# Editing a minibinder against a Xaviernesmea phosphohistidine phosphatase

How does a small protein grip a surface where charged side chains sit among alanines and glycines? Burying a charge means stripping away its water, while the smallest residues offer little to wrap around. That is the problem at this largely acidic site on a phosphohistidine phosphatase from Xaviernesmea.

Target sequence: MTPDPAPEFRLFLLRHARAAQAKPGLRDVDRTLDPVGEGDATHLALRLSGLGLIPEMVLCSPARRCRQTVMALQGVAGDTMPVQVVDALYSGGAEVYLHAALAQNCGSVLICGHNPVIDELLRALVGEDLPAGLYDQGYPPAGLAVIDFDRPPGAGVTGRLAHWIDPHQ

Starting binder: RSRFLGDSPQARERRERFADYLRNMARKRPEREREIASSLGFRSIEEIIASGDDRALFRAFRAALLP

The two are predicted to dock like this:
């Protein structure tokens, strides 16, 4: 069987891996991954590498837990994978995420950010074709969706869920 | 099957967040509200929310969000 042709656009949606609990005096933006989250981020990175799923550009929330998650990916994919920290991803809604990804003018983008925004965006982009039961407790930490598009996302355009990776499964 | 968006506490929260997003959009852009609601067979976003029609709510959310 020959491989499927490359999609016109590919979007990776990634929720940061599991973070340590809040502590008095520690800003939320500075919360780090806990040991489970560090392991999950590594497993995710190895899975992406094994599948040859390397984005052309990574957009990352400034939250330390997001930066650590992306660093794990970069550690396996190599330091030539571009990463941009986009401040607006920390508190922005799904439209902010989508606009940032579409502004990159490249064939594939990964966004590492937060719930509920990652969950909302996956549902909106795949629409009614999103498989039931992908997850039961909300979008899991370190969960990654890969969505393929024949045209840039927009009104009347439905993405196809090409891969779903939950490193706890 | 149950409701399109589900019946869990997470699904209830999601419905509320979609509704809040749509109310904010409708307040800021009444012409866009009319376009979206009309396309789904309703007179307003508030009518969609009141109907309890999960598919219409979700479709309205997608239409409002996607460029």
């Amino acid at each position: 069987m020959t491989p499927d042709p490359a999609p016109e656009f590919r979007l990776f949606l990634l929720r940061h891996a599991r973070a340590a609990q809040a502590k008095p005096g520690l800003r939320d933006v500075d919360r780090t991954l806990d040991p489970v989250g560090e392991g999950d981020a590594t497993h995710l990175a190895l899975r992406l590498s094994g599948l040859g799923l390397i984005p052309e550009m990574v957009l990352c929330s400034p939250a330390r837990r997001c930066r650590q998650t992306v660093m794990a990916l970069q550690g396996v994919a190599g330091d030539t994978m571009p990463v941009q920290v986009v401040d607006a991803l920390y508190s922005g809604g799904a439209e902010v995420y989508l606009h940032a990804a579409l502004a990159q003018n490249c064939g594939s983008v990964l966004i590492c950010g937060h719930n509920p925004v990652i969950d909302e965006l996956l549902r909106a982009l795949v629409g009614e074709d999103l498989p039931a039961g992908l997850y039961d407790q909300g979008y899991p930490p370190a969960g990654l969706a890969v969505i393929d598009f024949d045209r840039p996302p927009g009104a009347g355009v439905t993405g196809r869920l090409a891969h779903w990776i939950d490193p706890h499964q | 099957r149950s409701r399109f968006l589900g019946d869990s506490p997470q699904a209830r929260e999601r419905r509320e967040r979609f509704a809040d997003y749509l109310r904010n959009m409708a307040r800021k852009r009444p012409e866009r509200e009319r376009e979206i609601a009309s396309s789904l067979g309703f007179r307003s976003i508030e009518e969609i929310i009141a109907s309890g029609d999960d598919r219409a709510l979700f479709r309205a959310f997608r239409a409002a969000l996607l460029p």

The 67-residue binder meets the site mainly through its first and fourth helices. Each mutant edits the baseline, the best binder so far, and is compared with it. All structures and effects come from comparing computer predictions, and none is measured.

## 1. p.Arg55Lys

Binder Arg55, in helix 4, forms a salt bridge with target Glu128. Introduced into the binder, p.Arg55Lys compromises the predicted affinity.

Lysine only grazes Glu128, and new contacts from binder Tyr21 to target Glu95 and binder Phe58 to target Ala124 do not compensate. The charge is unchanged, so arginine's reach and forked tip probably matter.

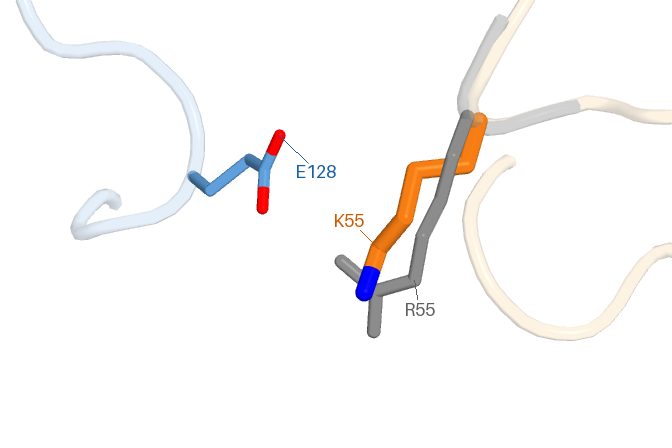
The p.Arg55Lys edit, with the old side chain in gray, the new one in orange and target Glu128 in blue. The close-ups each come from a single predicted structure, whose polar contacts are dashed; only those that persist from model to model count as bonds in the text.

## 2. p.Arg29Met

Binder Arg29 sits in a loop, without lasting target contact. Introducing p.Arg29Met increases the predicted affinity, and this mutant becomes the baseline.

Methionine does not engage the target either, so the contacts leave the gain unexplained.

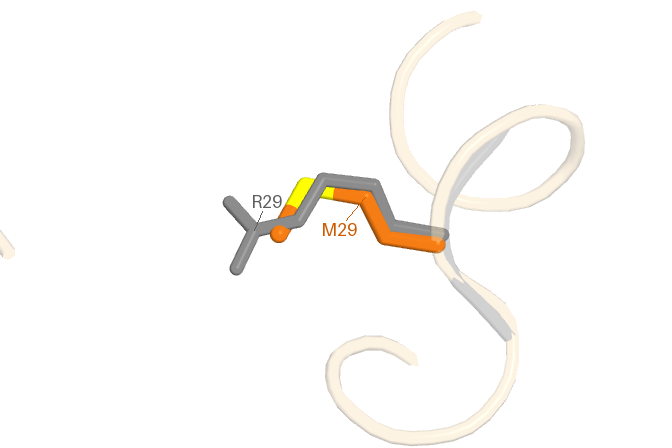
The p.Arg29Met edit, with no target residue near enough to draw.

## 3. p.Arg32Leu and p.Phe61Trp

Binder Arg32, in helix 2, has no regular target partner, while Phe61, in helix 4, rests against target Glu120 and Ala124. The short version for p.Arg32Leu with p.Phe61Trp: better predicted binding. Both edits carry forward.

Leu32 stays off the interface and Trp61 keeps the same partners. Binder Leu66 loses its packing against target Gly154, and binder Pro67 its backbone hydrogen bond to target Ala155. The larger ring may cover the small Ala124 more fully, but neither edit is tested alone.

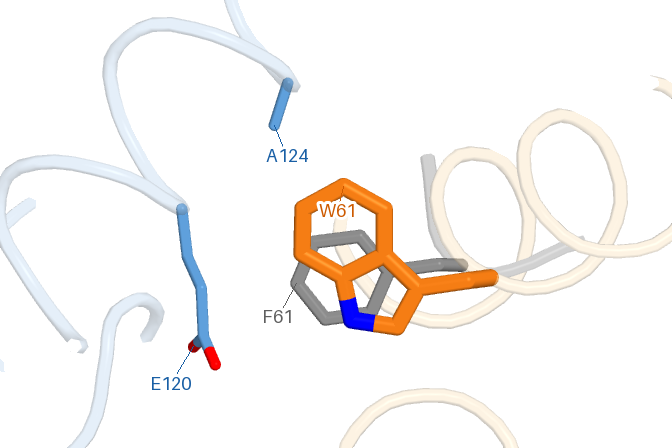
The p.Phe61Trp edit beside target Glu120 and Ala124.

## 4. p.Arg17Val and p.Leu65Arg

Binder Arg17, in helix 1, lies against target Pro116 and pairs with Glu120. Binder Leu65, in helix 4, covers target Ala94 and Glu95. Together, p.Arg17Val and p.Leu65Arg severely compromise the computed affinity.

No reliable bound arrangement emerges. Valine cannot make a salt bridge and arginine may fit poorly in leucine's place, so either could be responsible.

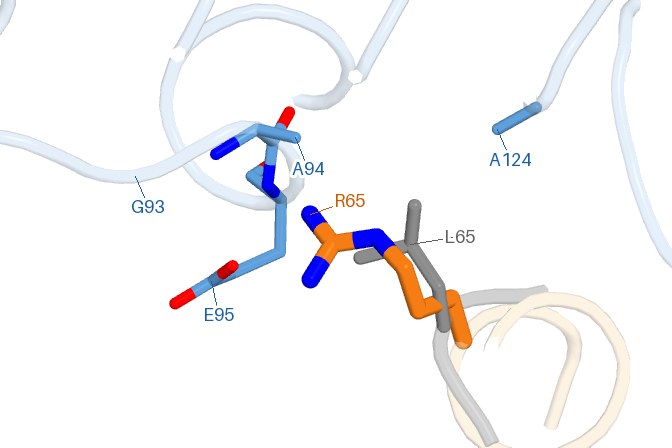
The p.Leu65Arg edit, overlaid on the earlier pose, near target Gly93, Ala94, Glu95 and Ala124.

## 5. p.Trp61Lys

Binder Trp61 lies over target Glu120 and Ala124. Introducing p.Trp61Lys sharply decreases the modelled affinity.

The binder's placement becomes uncertain. Although lysine could in principle pair with the glutamate, this spot seems to need a broad packing surface.

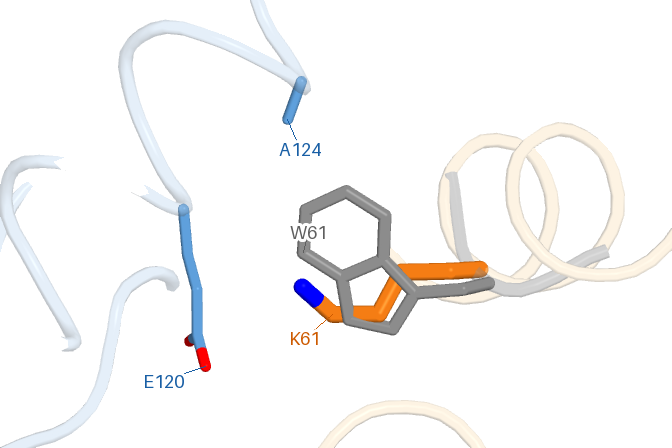
The p.Trp61Lys edit, overlaid on the earlier pose, with target Glu120 and Ala124.

## 6. p.Phe58Val and p.Arg59Ala

In binder helix 4, Phe58 presses against target Arg123, Gly127 and Glu128, and Arg59 forms a salt bridge with that glutamate. The short version for p.Phe58Val with p.Arg59Ala: much worse predicted binding.

The complex has no dependable geometry. Shrinking both side chains probably sacrifices packing and charge pairing at once.

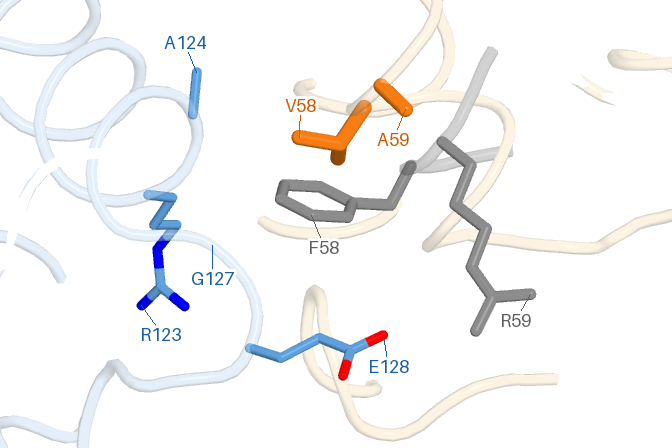
The p.Phe58Val and p.Arg59Ala edits with target Arg123, Ala124, Gly127 and Glu128.

## 7. p.Arg59Asn

Here binder Arg59, a salt-bridge partner of target Glu128, changes alone. With p.Arg59Asn, the expected affinity is badly compromised.

Asparagine still hydrogen bonds to Glu128, while binder Arg62 loses its bond to the backbone of target Val157. A short, neutral donor appears to be a poor substitute for a charged one.

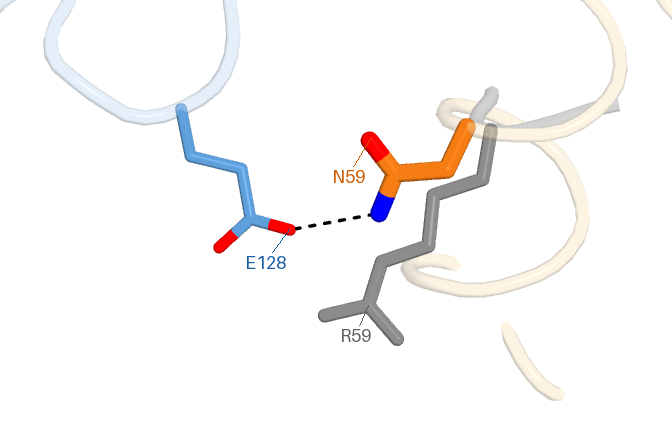
The p.Arg59Asn edit beside target Glu128.

## 8. p.Leu65Ala and p.Leu66Asp

At the end of binder helix 4, Leu65 meets target Ala94 and Glu95, while Leu66 skims target Leu98, Ala124, Gly154 and Ala155. Introducing p.Leu65Ala and p.Leu66Asp greatly decreases the predicted affinity.

No convincing binding mode remains. Alanine offers less packing surface, and aspartate brings charge to a nonpolar patch; both may contribute.

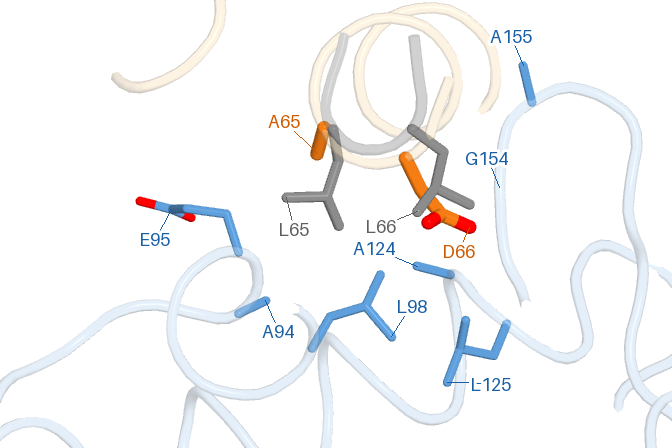
The p.Leu65Ala and p.Leu66Asp edits, overlaid on the earlier pose, near target residues including Ala94, Glu95, Leu98 and Gly154.

## 9. p.Tyr21Arg

Binder Tyr21, in helix 1, only brushes target Glu95. The short version for p.Tyr21Arg: worse predicted binding.

The arginine does gain a salt bridge with target Glu120. That glutamate already pairs with binder Arg17, so the extra charge may add too little to repay the loss of the ring.

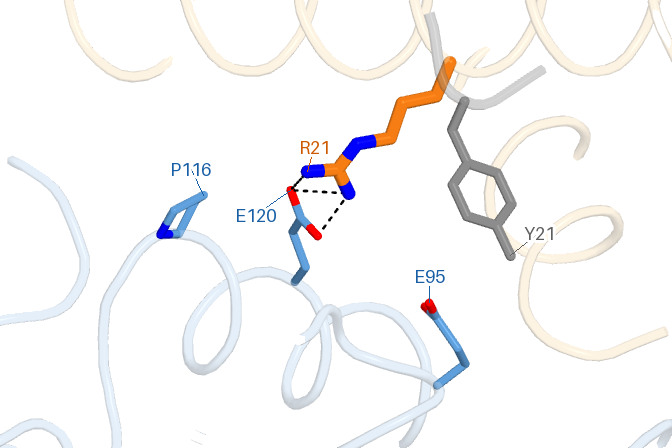
The p.Tyr21Arg edit with target Glu95, Pro116 and Glu120.

## 10. p.Gln10Leu and p.Arg55Gln

Binder Gln10, in helix 1, leans on target Gln137, and binder Arg55 pairs with target Glu128. Introduced together, p.Gln10Leu and p.Arg55Gln give a lower computed affinity.

Leu10 scarcely reaches target Gln137 and Gly138, Gln55 has no stable partner, and binder Phe58 loses its packing against Glu128. The missing salt bridge is a plausible cause, as in mutant 1, though leucine's share is unknown.

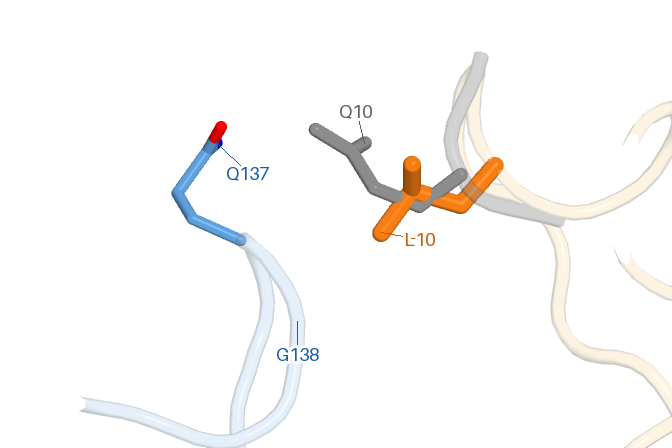
The p.Gln10Leu edit beside target Gln137 and Gly138.

## 11. p.Arg59Leu and p.Pro67Lys

Binder Arg59 bridges to target Glu128, and the binder's terminal Pro67 grazes target Ala155. Introducing p.Arg59Leu and p.Pro67Lys steeply decreases the modelled affinity.

Neither new residue holds on to the target. Binder Leu66 gains a backbone hydrogen bond with Ala155, but binder Phe58 stops packing against Glu128. Given mutant 7, losing Arg59 probably explains much of the drop.

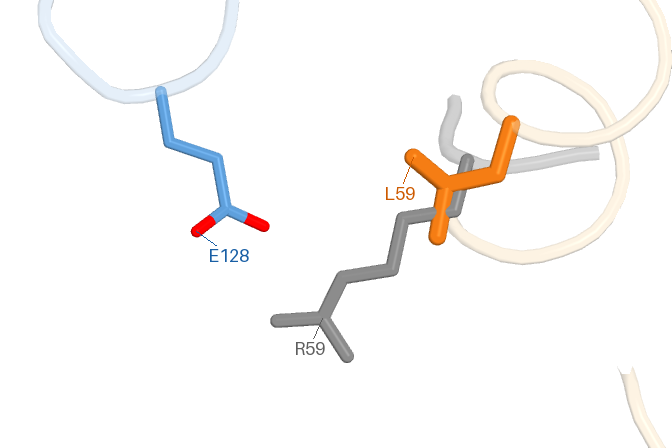
The p.Arg59Leu edit beside target Glu128.

## 12. p.Arg14Trp and p.Phe18Val

In binder helix 1, Arg14 forms a salt bridge with target Asp119 and lies against target Arg123 despite their like charges. Binder Phe18 lightly touches target Glu120. The short version for p.Arg14Trp with p.Phe18Val: far weaker predicted binding.

The binder cannot be placed with confidence. The lost salt bridge, tryptophan's bulk or valine's poor fit in helices could each play a part.

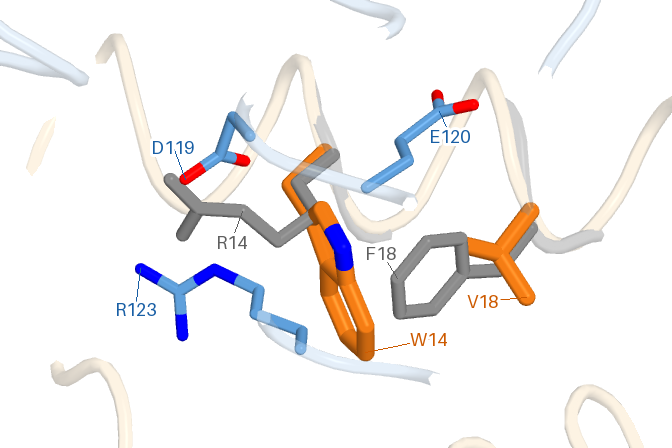
The p.Arg14Trp and p.Phe18Val edits, overlaid on the earlier pose, with target Asp119, Glu120 and Arg123.

## 13. p.Phe58Lys

Binder Phe58 spans target Arg123, Gly127 and Glu128. Introduced alone, p.Phe58Lys leaves the predicted affinity heavily compromised.

The bound position is unresolved. Glycine exposes backbone on which a flat ring can lie, and a flexible, charged lysine probably cannot reproduce that fit.

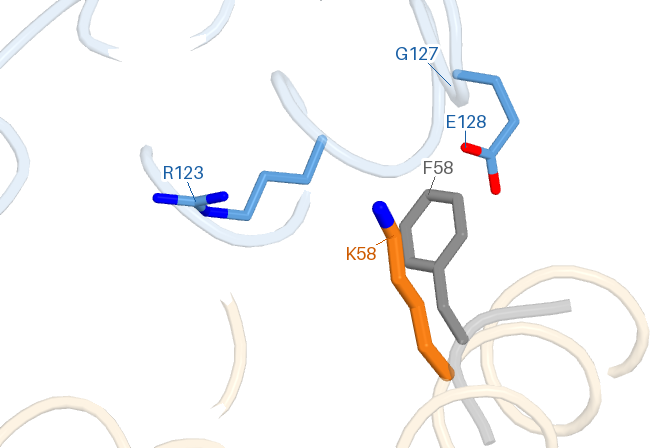
The p.Phe58Lys edit with target Arg123, Gly127 and Glu128.

## 14. p.Gln10Val and p.Pro67Asp

Binder Gln10 rests on target Gln137, while binder Pro67 just reaches target Ala155. Introducing p.Gln10Val and p.Pro67Asp increases the computed affinity, and both join the baseline.

Val10 merely skims target Gln137 and Gly138, as Asp67 does Ala155. Binder Leu66, however, now settles against target Gly154 and makes a backbone-to-backbone hydrogen bond with Ala155. Replacing the rigid proline may let the tail seat better, although the edits' effects cannot be separated.

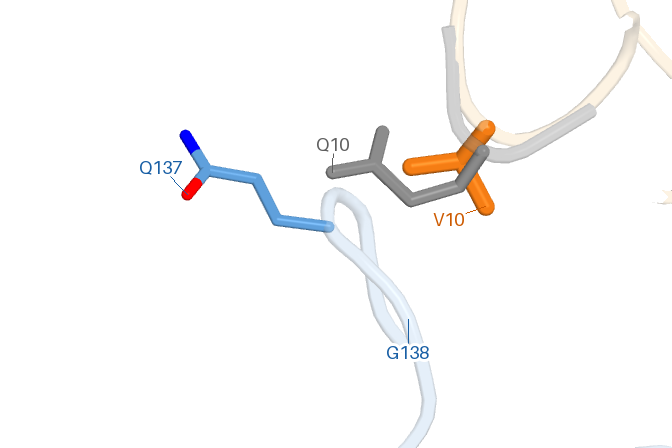
The p.Gln10Val edit beside target Gln137 and Gly138.

## 15. p.Trp61Tyr and p.Leu66Met

Binder Trp61 covers target Glu120 and Ala124, and binder Leu66 holds target Gly154 and Ala155. The short version for p.Trp61Tyr with p.Leu66Met: much poorer expected binding.

Both swaps look conservative, yet no trustworthy complex results. Tyrosine's hydroxyl or methionine's flexibility may upset a close fit.

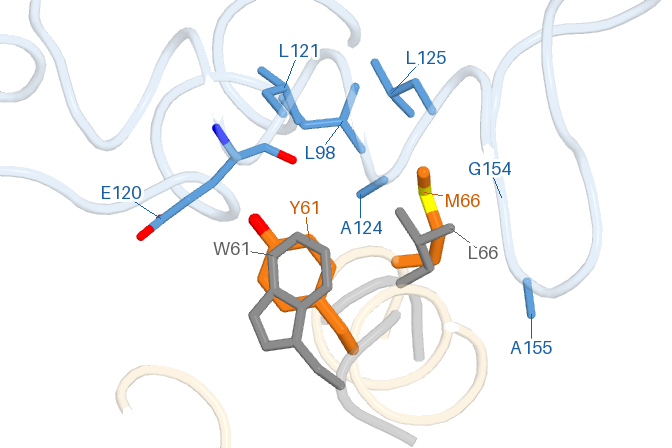
The p.Trp61Tyr and p.Leu66Met edits among target residues including Glu120, Ala124, Gly154 and Ala155.

## 16. p.Tyr21Val and p.Asp67Tyr

Binder Tyr21 and Asp67 make glancing contact with target Glu95 and Ala155, respectively. Introduced together, p.Tyr21Val and p.Asp67Tyr give a greatly reduced predicted affinity.

Neither replacement keeps a target partner, and binder Leu66 slips off target Gly154. A disturbed tail may contribute, and mutant 9 also suggests that Tyr21 matters more than its faint contact implies.

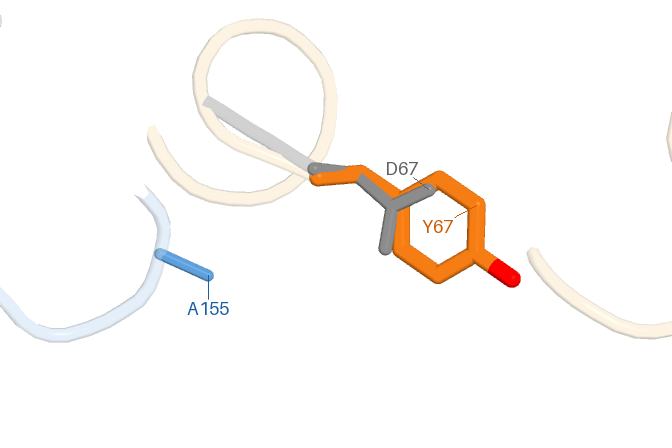
The p.Asp67Tyr edit beside target Ala155.

## What this target wants

The best design is mutant 14, carrying p.Gln10Val, p.Arg29Met, p.Arg32Leu, p.Phe61Trp and p.Pro67Asp. Its predicted binding is far better than the starting binder's, and its interface is modelled with confidence.

Final binder: RSRFLGDSPVARERRERFADYLRNMARKMPELEREIASSLGFRSIEEIIASGDDRALFRAWRAALLD

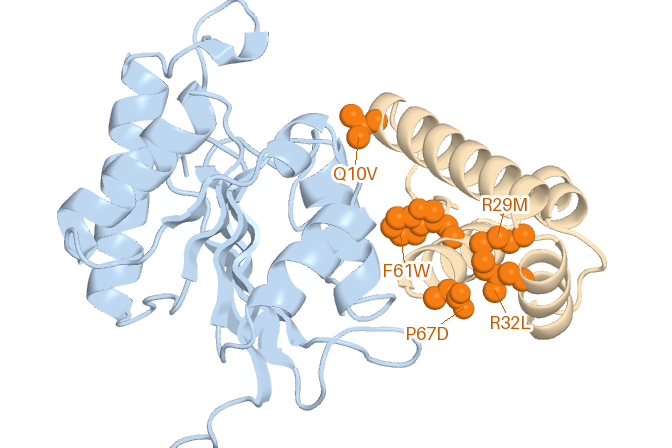
The final complex, with the target in pale blue, the binder in pale orange and side chains changed from the start as orange spheres.

The predictions favor a binder whose helix 4 combines charge pairing with aromatic packing. Arginines at 55 and 59 pair with target Glu128, phenylalanine at 58 lies over target Gly127, and tryptophan at 61 covers target Glu120 and Ala124. Binder Arg62, never edited, hydrogen bonds to target Thr158 and the backbones of Ala124 and Val157.

On the weaker evidence of paired edits, they also favor keeping binder Arg14 and Arg17 opposite target Asp119 and Glu120, leucines at binder positions 65 and 66, and a tail that lies along target Gly154 and Ala155.

They disfavor lysine in place of the binder's central rings, shorter or neutral substitutes for its arginines at 55 and 59, and replacing its Tyr21. Even on this acidic surface, added positive charge does not improve predicted binding in any mutant tried; side-chain shape and reach appear to count as well.